User: The target is a TriTu family immunity protein from Streptomyces.

Target sequence: MTIFEGDHQPPNLPDALTTWFAKNDEVLRTRGITAELRHSPEDGRLKNSAWLTMEAGNRVAQITVWNSGEAELDFVDLGSGDNRPEHRDLKTEQELHALVGSILDWIVLGTNG

Starting minibinder sequence: SLTPREEGQAIVSAGIAAFKKYGPGNPKAIAALEKIIDENKDKTSDPVEPAVRLLRLMVRRLKQ

The predicted pose of the binder on its target:
């Protein structure tokens, strides 16, 4: 029997992001980062999502993840008006955690004028 | 026709364009963002919902 989808299936990224946020929301607040997590409606759709919005100073970023392994990132600098959309395919929870960490680093750099 | 991803990107881009047109201290920037939000608030397609959410956060920050 050759079943590789379990080994190569992405984790449930919405659940992983939810768990990460629950563990880290106090640290985010301590760092002055306002963060909110939302989920797609429970309406029978096969492709569920969650999105985490993070903001500090003039920077806002949002990561949306789907249970397909896809992620969409939006970075917005309110001082300049620049935005940067990015798309990723994530294979592991560790990749998700690293990606969120890099987003937070970007947000914090915007507060260090 | 726009895919849902393209529609979400268009919503964010429209909000940024409105913000750039009027600038951060202008209440017309907030009003323009709120108009885009209102036009899209009932859409449930991904990623339109997160795009609207992002604009709401931008409005909240600009009102502070």

All structures and outcomes here are computational predictions, not experimental measurements. What does Arg53→Lys + Arg61→Asn do to the binder?

Advisor: Predicted affinity falls, so the starting design remains the incumbent. Binder Arg53 forms a salt bridge with target Glu36, while binder Arg61 forms one with target Glu55 and hydrogen-bonds to the backbone of target Gly57. The mutant cannot be placed reliably on the target, so its contacts are unknown, and neither substitution can be blamed alone.

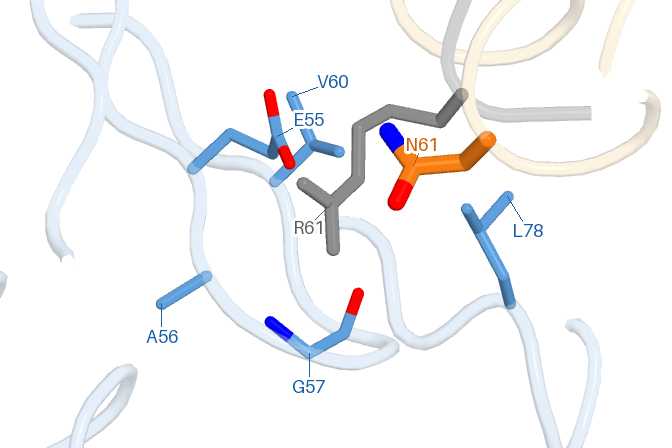
Arg61→Asn near target Glu55, Gly57 and Leu78, with the old side chain gray, the new one orange and target residues blue. In every panel, a dashed line is a polar contact in that particular model; the text goes by what most predictions agree on, which may be fewer bonds.

User: What about Gln9→Ile + Lys20→Val?

Advisor: The pair is predicted to be harmless but no improvement, and the incumbent stays. Both sit in the binder's first helix. Position 9 only grazes target Glu72 with either side chain, and valine at 20 rests against target Gly81 as lysine does.

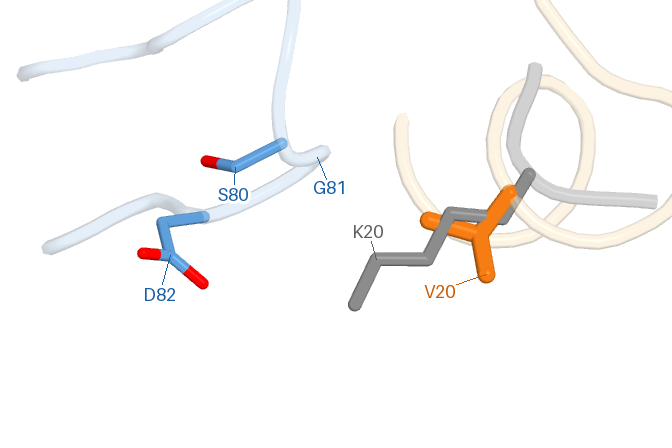
Lys20→Val beside target Ser80, Gly81 and Asp82.

User: How does Arg53→Asp fare?

Advisor: This mutant is expected to be a much stronger binder and becomes the incumbent. In the binder's third helix, Arg53 pairs with target Glu36 and lies against target Trp51, but it also sits near the positive target Arg38. Aspartate instead forms a salt bridge with that arginine and a hydrogen bond to the tryptophan. Turning repulsion into attraction probably outweighs the lost pairing.

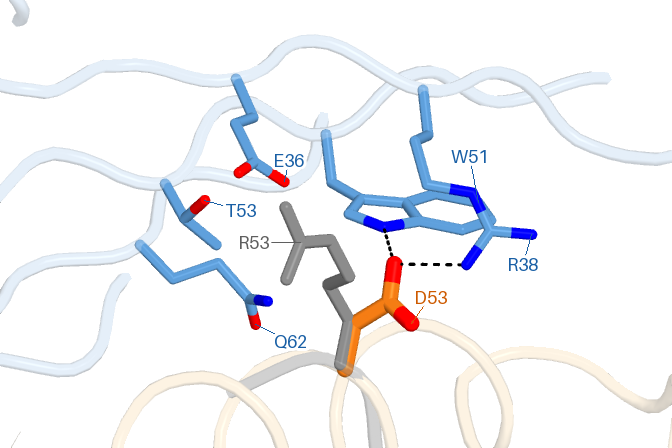
Arg53→Asp among target Glu36, Arg38 and Trp51.

User: And Ile16→Val + Arg61→Pro?

Advisor: Together they are expected to hurt, so neither is kept. Valine at 16 preserves the contacts with target Val76 and Asn83. Proline at 61 loses arginine's salt bridge to target Glu55 and its hydrogen bond to target Gly57, and it may also distort the helix. That makes proline the likelier cause, though it is not tested alone.

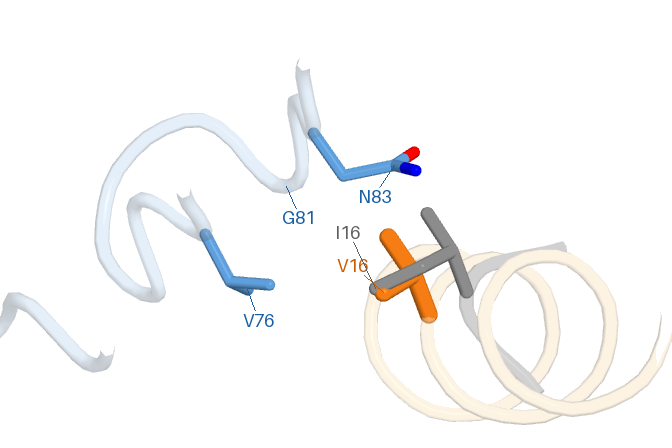
Ile16→Val beside target Val76, Gly81 and Asn83.

User: What happens with Pro50→Ala?

Advisor: Predicted affinity rises, and Ala50 joins Asp53 in the incumbent. Alanine keeps proline's contact with target Trp51 and the backbone hydrogen bond to target Gln62, while giving up contact with target Thr64. Elsewhere, binder Arg5 gains contact with target Trp66 and binder Pro47 loses it. The small, helix-friendly alanine may let the third helix settle more comfortably on the target's strands.

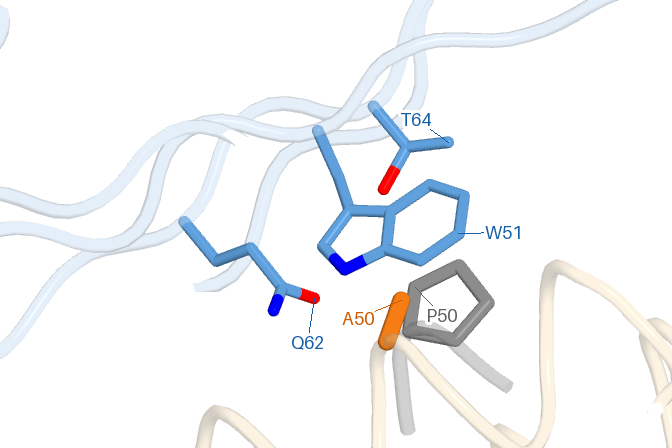
Pro50→Ala beside target Trp51, Gln62 and Thr64.

User: What does Leu54→Asn do?

Advisor: It is predicted to be very harmful, and leucine stays. Binder Leu54, in the third helix, nestles against target Val60, Gln62 and Asp74, whereas asparagine only brushes them. The likely cost is lost nonpolar packing, along with an amide that is partly shielded from water without gaining a hydrogen-bond partner.

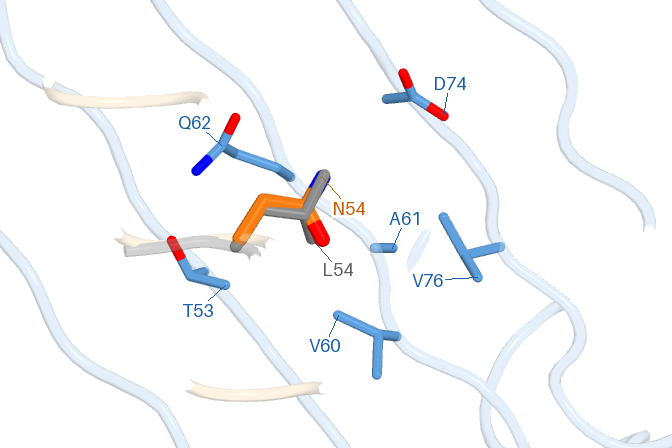
Leu54→Asn among target Val60, Gln62, Asp74 and Val76.

User: And Leu54→His?

Advisor: Predicted affinity falls sharply here too, leaving the incumbent in place. Histidine keeps leucine's contacts with target Val60, Gln62 and Asp74 and also reaches target Val76, so the contacts at this position do not explain the drop. Taken with asparagine, it suggests that filling the site is not enough and that polar groups suit it poorly.

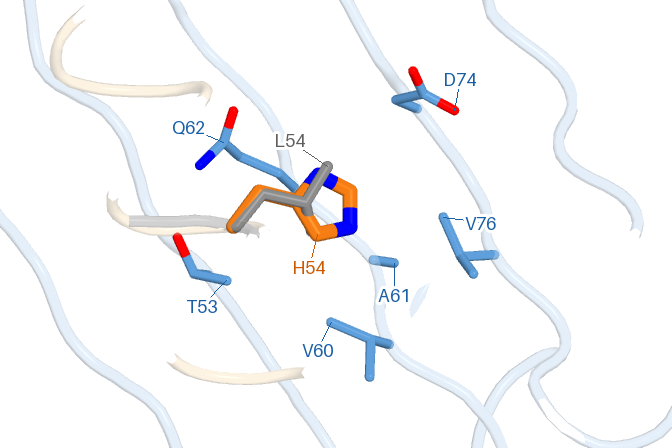
Leu54→His among target Val60, Gln62, Asp74 and Val76.

User: How about Glu49→Lys + Leu57→Ala?

Advisor: The pair is expected to help greatly, and both enter the incumbent. The contacts offer no clear reason. Binder position 49 stays against target Trp51 but trades a salt bridge with target Arg38 for a like-charge encounter. Leucine at 57 touches target Thr53, Met54, Glu55 and Val60, of which alanine keeps only Val60. Meanwhile, binder Arg60 gains a salt bridge to target Glu55, and binder Arg61 gains contact with target Ala56. Less bulk at 57 might let this end of the helix seat better, but neither substitution can be credited separately.

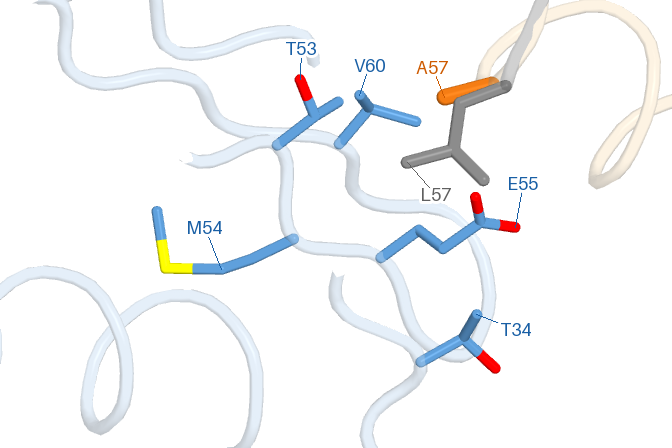
Leu57→Ala near target Thr53, Met54, Glu55 and Val60.

User: What is the effect of Arg60→Lys?

Advisor: Predicted affinity is about unchanged, so the incumbent keeps arginine. Lysine makes the same salt bridge to target Glu55 and also leans against it, suggesting that either positive side chain serves.

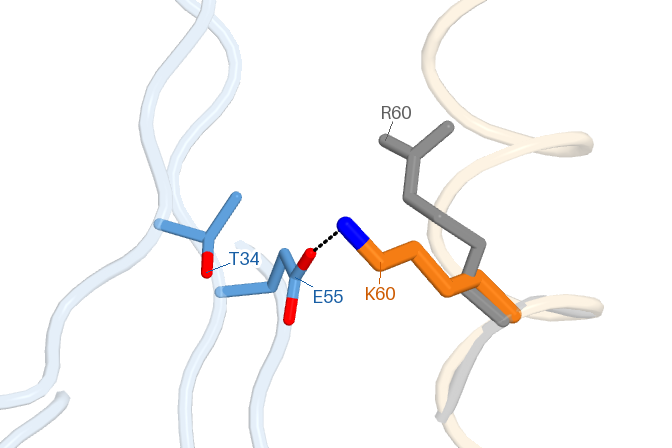
Arg60→Lys near target Thr34 and Glu55.

User: And Ala50→Ser + Arg61→Trp?

Advisor: This mutant is expected to be a weaker binder and is set aside. Serine retains alanine's contacts with target Trp51 and Gln62. Tryptophan keeps the hydrogen bond to the backbone of target Gly57 and adds one to target Asn58, but loses the salt bridge to target Glu55. That missing charge pair is a plausible cause, although serine may contribute.

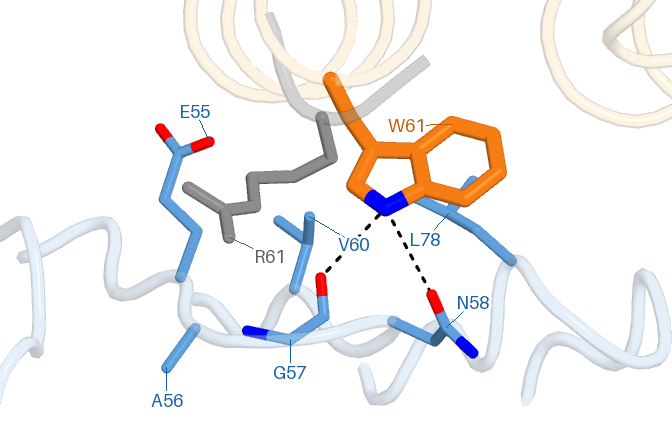
Arg61→Trp near target Glu55, Gly57, Asn58 and Leu78.

User: What about Lys20→Tyr + Ala50→Leu?

Advisor: The combination is predicted to be very harmful, and the incumbent stands. Tyrosine at 20 loses lysine's contact with target Gly81 and finds no lasting replacement. Leucine at 50 keeps alanine's contacts and adds packing against target Gln62 and Thr64, while binder Arg5 loses target Trp66 and Glu70. Bulk at 50 may shift the binder out of position, though the two effects cannot be separated.

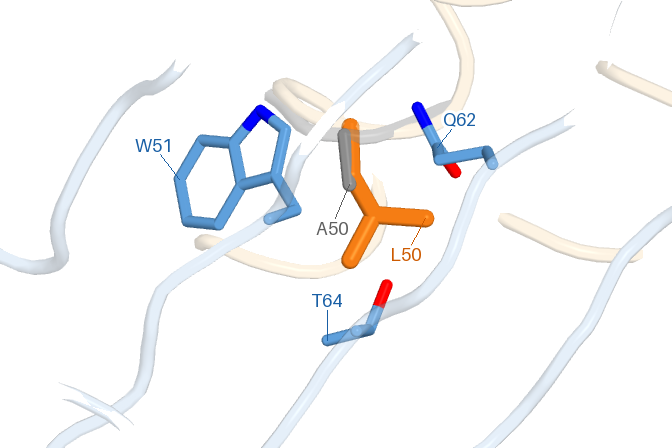
Ala50→Leu beside target Trp51, Gln62 and Thr64.

User: How does Ala50→Gln + Arg61→Phe compare with the incumbent?

Advisor: Predicted affinity falls steeply, so neither is carried forward. Glutamine at 50 extends to target Thr64, and binder Arg5 again loses target Trp66 and Glu70. Phenylalanine at 61 lies against target Gly57, Asn58 and Leu78 but makes neither arginine's salt bridge nor its hydrogen bond. Crowding at one position and lost polar bonds at the other could both matter.

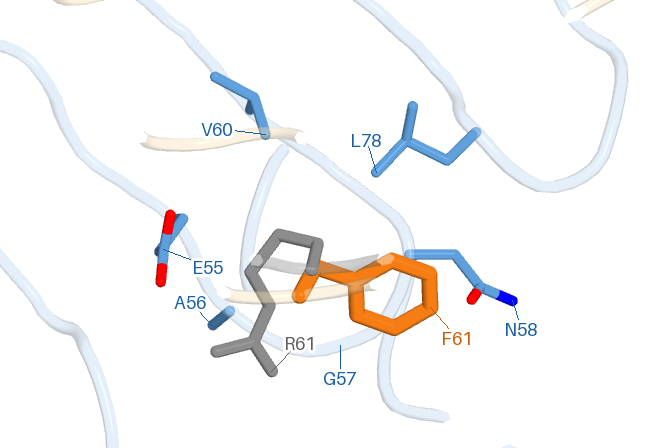
Arg61→Phe near target Glu55, Gly57, Asn58 and Leu78.

User: What do Ala50→Thr + Leu54→Phe do?

Advisor: They are expected to hurt, and the incumbent is unchanged. Threonine keeps alanine's contacts, and phenylalanine keeps leucine's while adding target Ala61. In the first helix, however, binder Ile16 loses target Val76 and binder Phe19 loses target Gly81. One or both larger side chains may be easing that helix away.

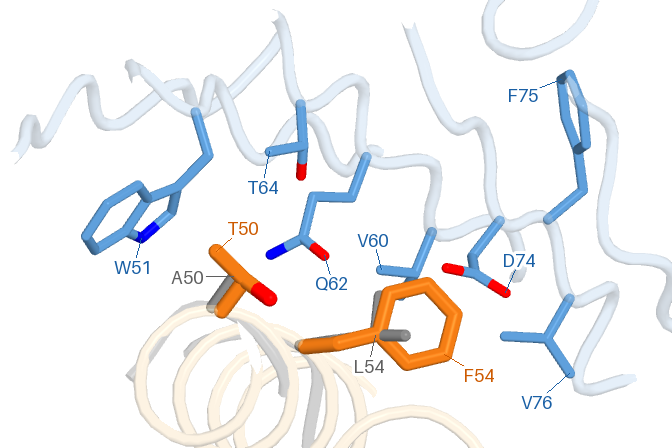
Ala50→Thr + Leu54→Phe among target Trp51, Val60, Gln62, Asp74 and Val76.

User: And Arg5→Leu?

Advisor: It is predicted to be harmless, with no gain, so arginine stays. Binder Arg5, early in the first helix, rests on target Trp66 and forms salt bridges with target Glu70 and Glu72. Leucine simply touches that Glu72. The bridges apparently add little net benefit, perhaps because water competes for the charges.

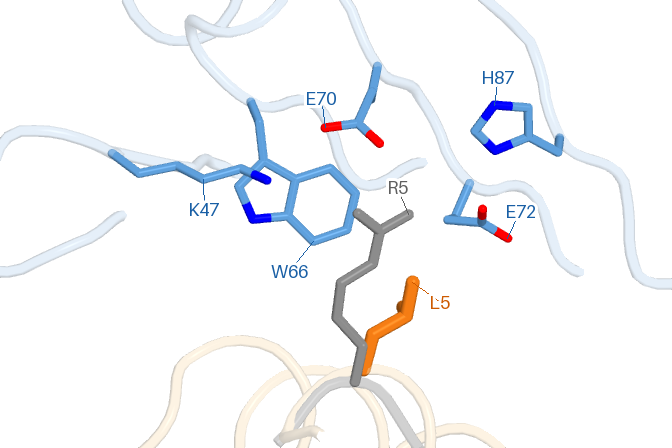
Arg5→Leu near target Trp66, Glu70 and Glu72.

User: What about Arg5→Lys?

Advisor: Predicted affinity holds about level, and the incumbent remains. Lysine reproduces arginine's contact with target Trp66 and its salt bridges to target Glu70 and Glu72, consistent with a tolerant position.

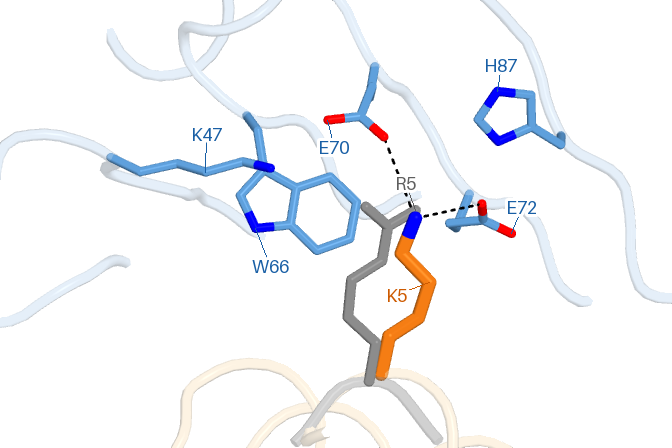
Arg5→Lys near target Trp66, Glu70 and Glu72.

User: How does Thr44→Asp fare?

Advisor: It is expected neither to help nor to hurt, and it is not adopted. Position 44 lies in a binder loop where neither residue makes lasting contact with the target, so the added charge has no evident partner.

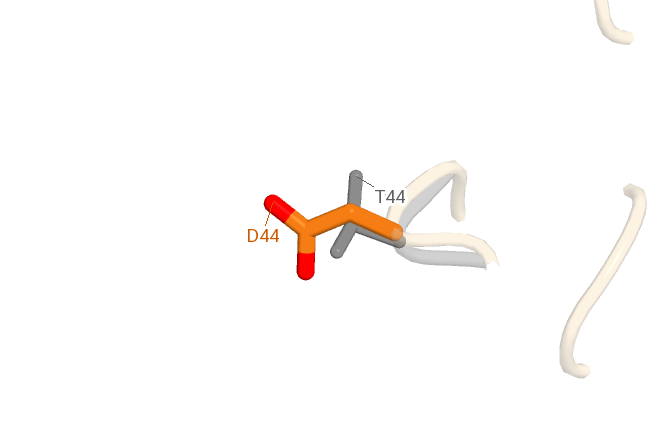
Thr44→Asp, with no target residue close enough to be drawn.

User: And Ile16→Met?

Advisor: This substitution is predicted to be neutral, so isoleucine stays. Methionine keeps the contacts with target Val76 and Asn83 and also reaches target Asp82, with no apparent benefit from its extra length.

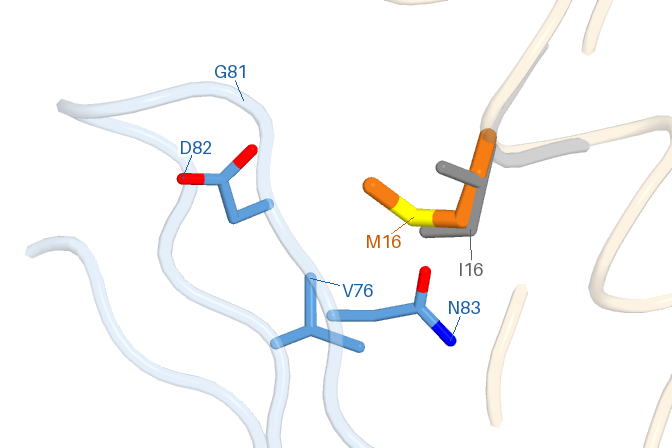
Ile16→Met beside target Val76, Asp82 and Asn83.

User: Which design is best overall?

Advisor: The incumbent, carrying Glu49→Lys + Pro50→Ala + Arg53→Asp + Leu57→Ala, is expected to be a much stronger binder than the starting design, and its interface is modelled with confidence.

Final sequence: SLTPREEGQAIVSAGIAAFKKYGPGNPKAIAALEKIIDENKDKTSDPVKAAVDLLRAMVRRLKQ

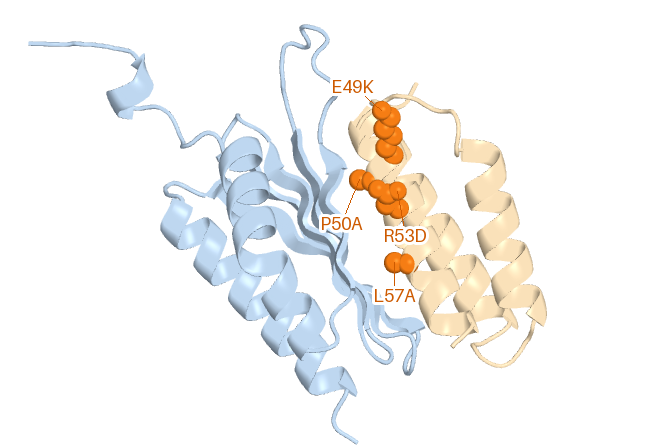
The whole final complex, with the target pale blue, the binder pale orange and the side chains that differ from the start as orange spheres.

User: What does this target want from a binder?

Advisor: The predictions favor a helix lying on the target's strands, with binder positions 50, 53, 54 and probably 61 carrying the interface. They favor aspartate at 53, to pair with target Arg38 and hydrogen-bond to target Trp51, and a small alanine at 50 beside the same tryptophan. At 54 they favor leucine, against target Val60, Gln62, Asp74 and Val76. Arginine at 61 links target Glu55 and the Gly57 backbone, and every mutant replacing it has lower predicted affinity, though each carries a second substitution. Lysine at 49 and alanine at 57 are favored as a pair.

Other binder positions look more forgiving: 60 accepts arginine or lysine opposite target Glu55, and 5, 16 and 44 tolerate the single substitutions tried. The predictions argue most clearly against arginine at 53, polar side chains at 54 and proline at 50. On the less direct evidence of paired substitutions, they also discourage bulk at 50, phenylalanine at 54 and giving up the positive charge at 61.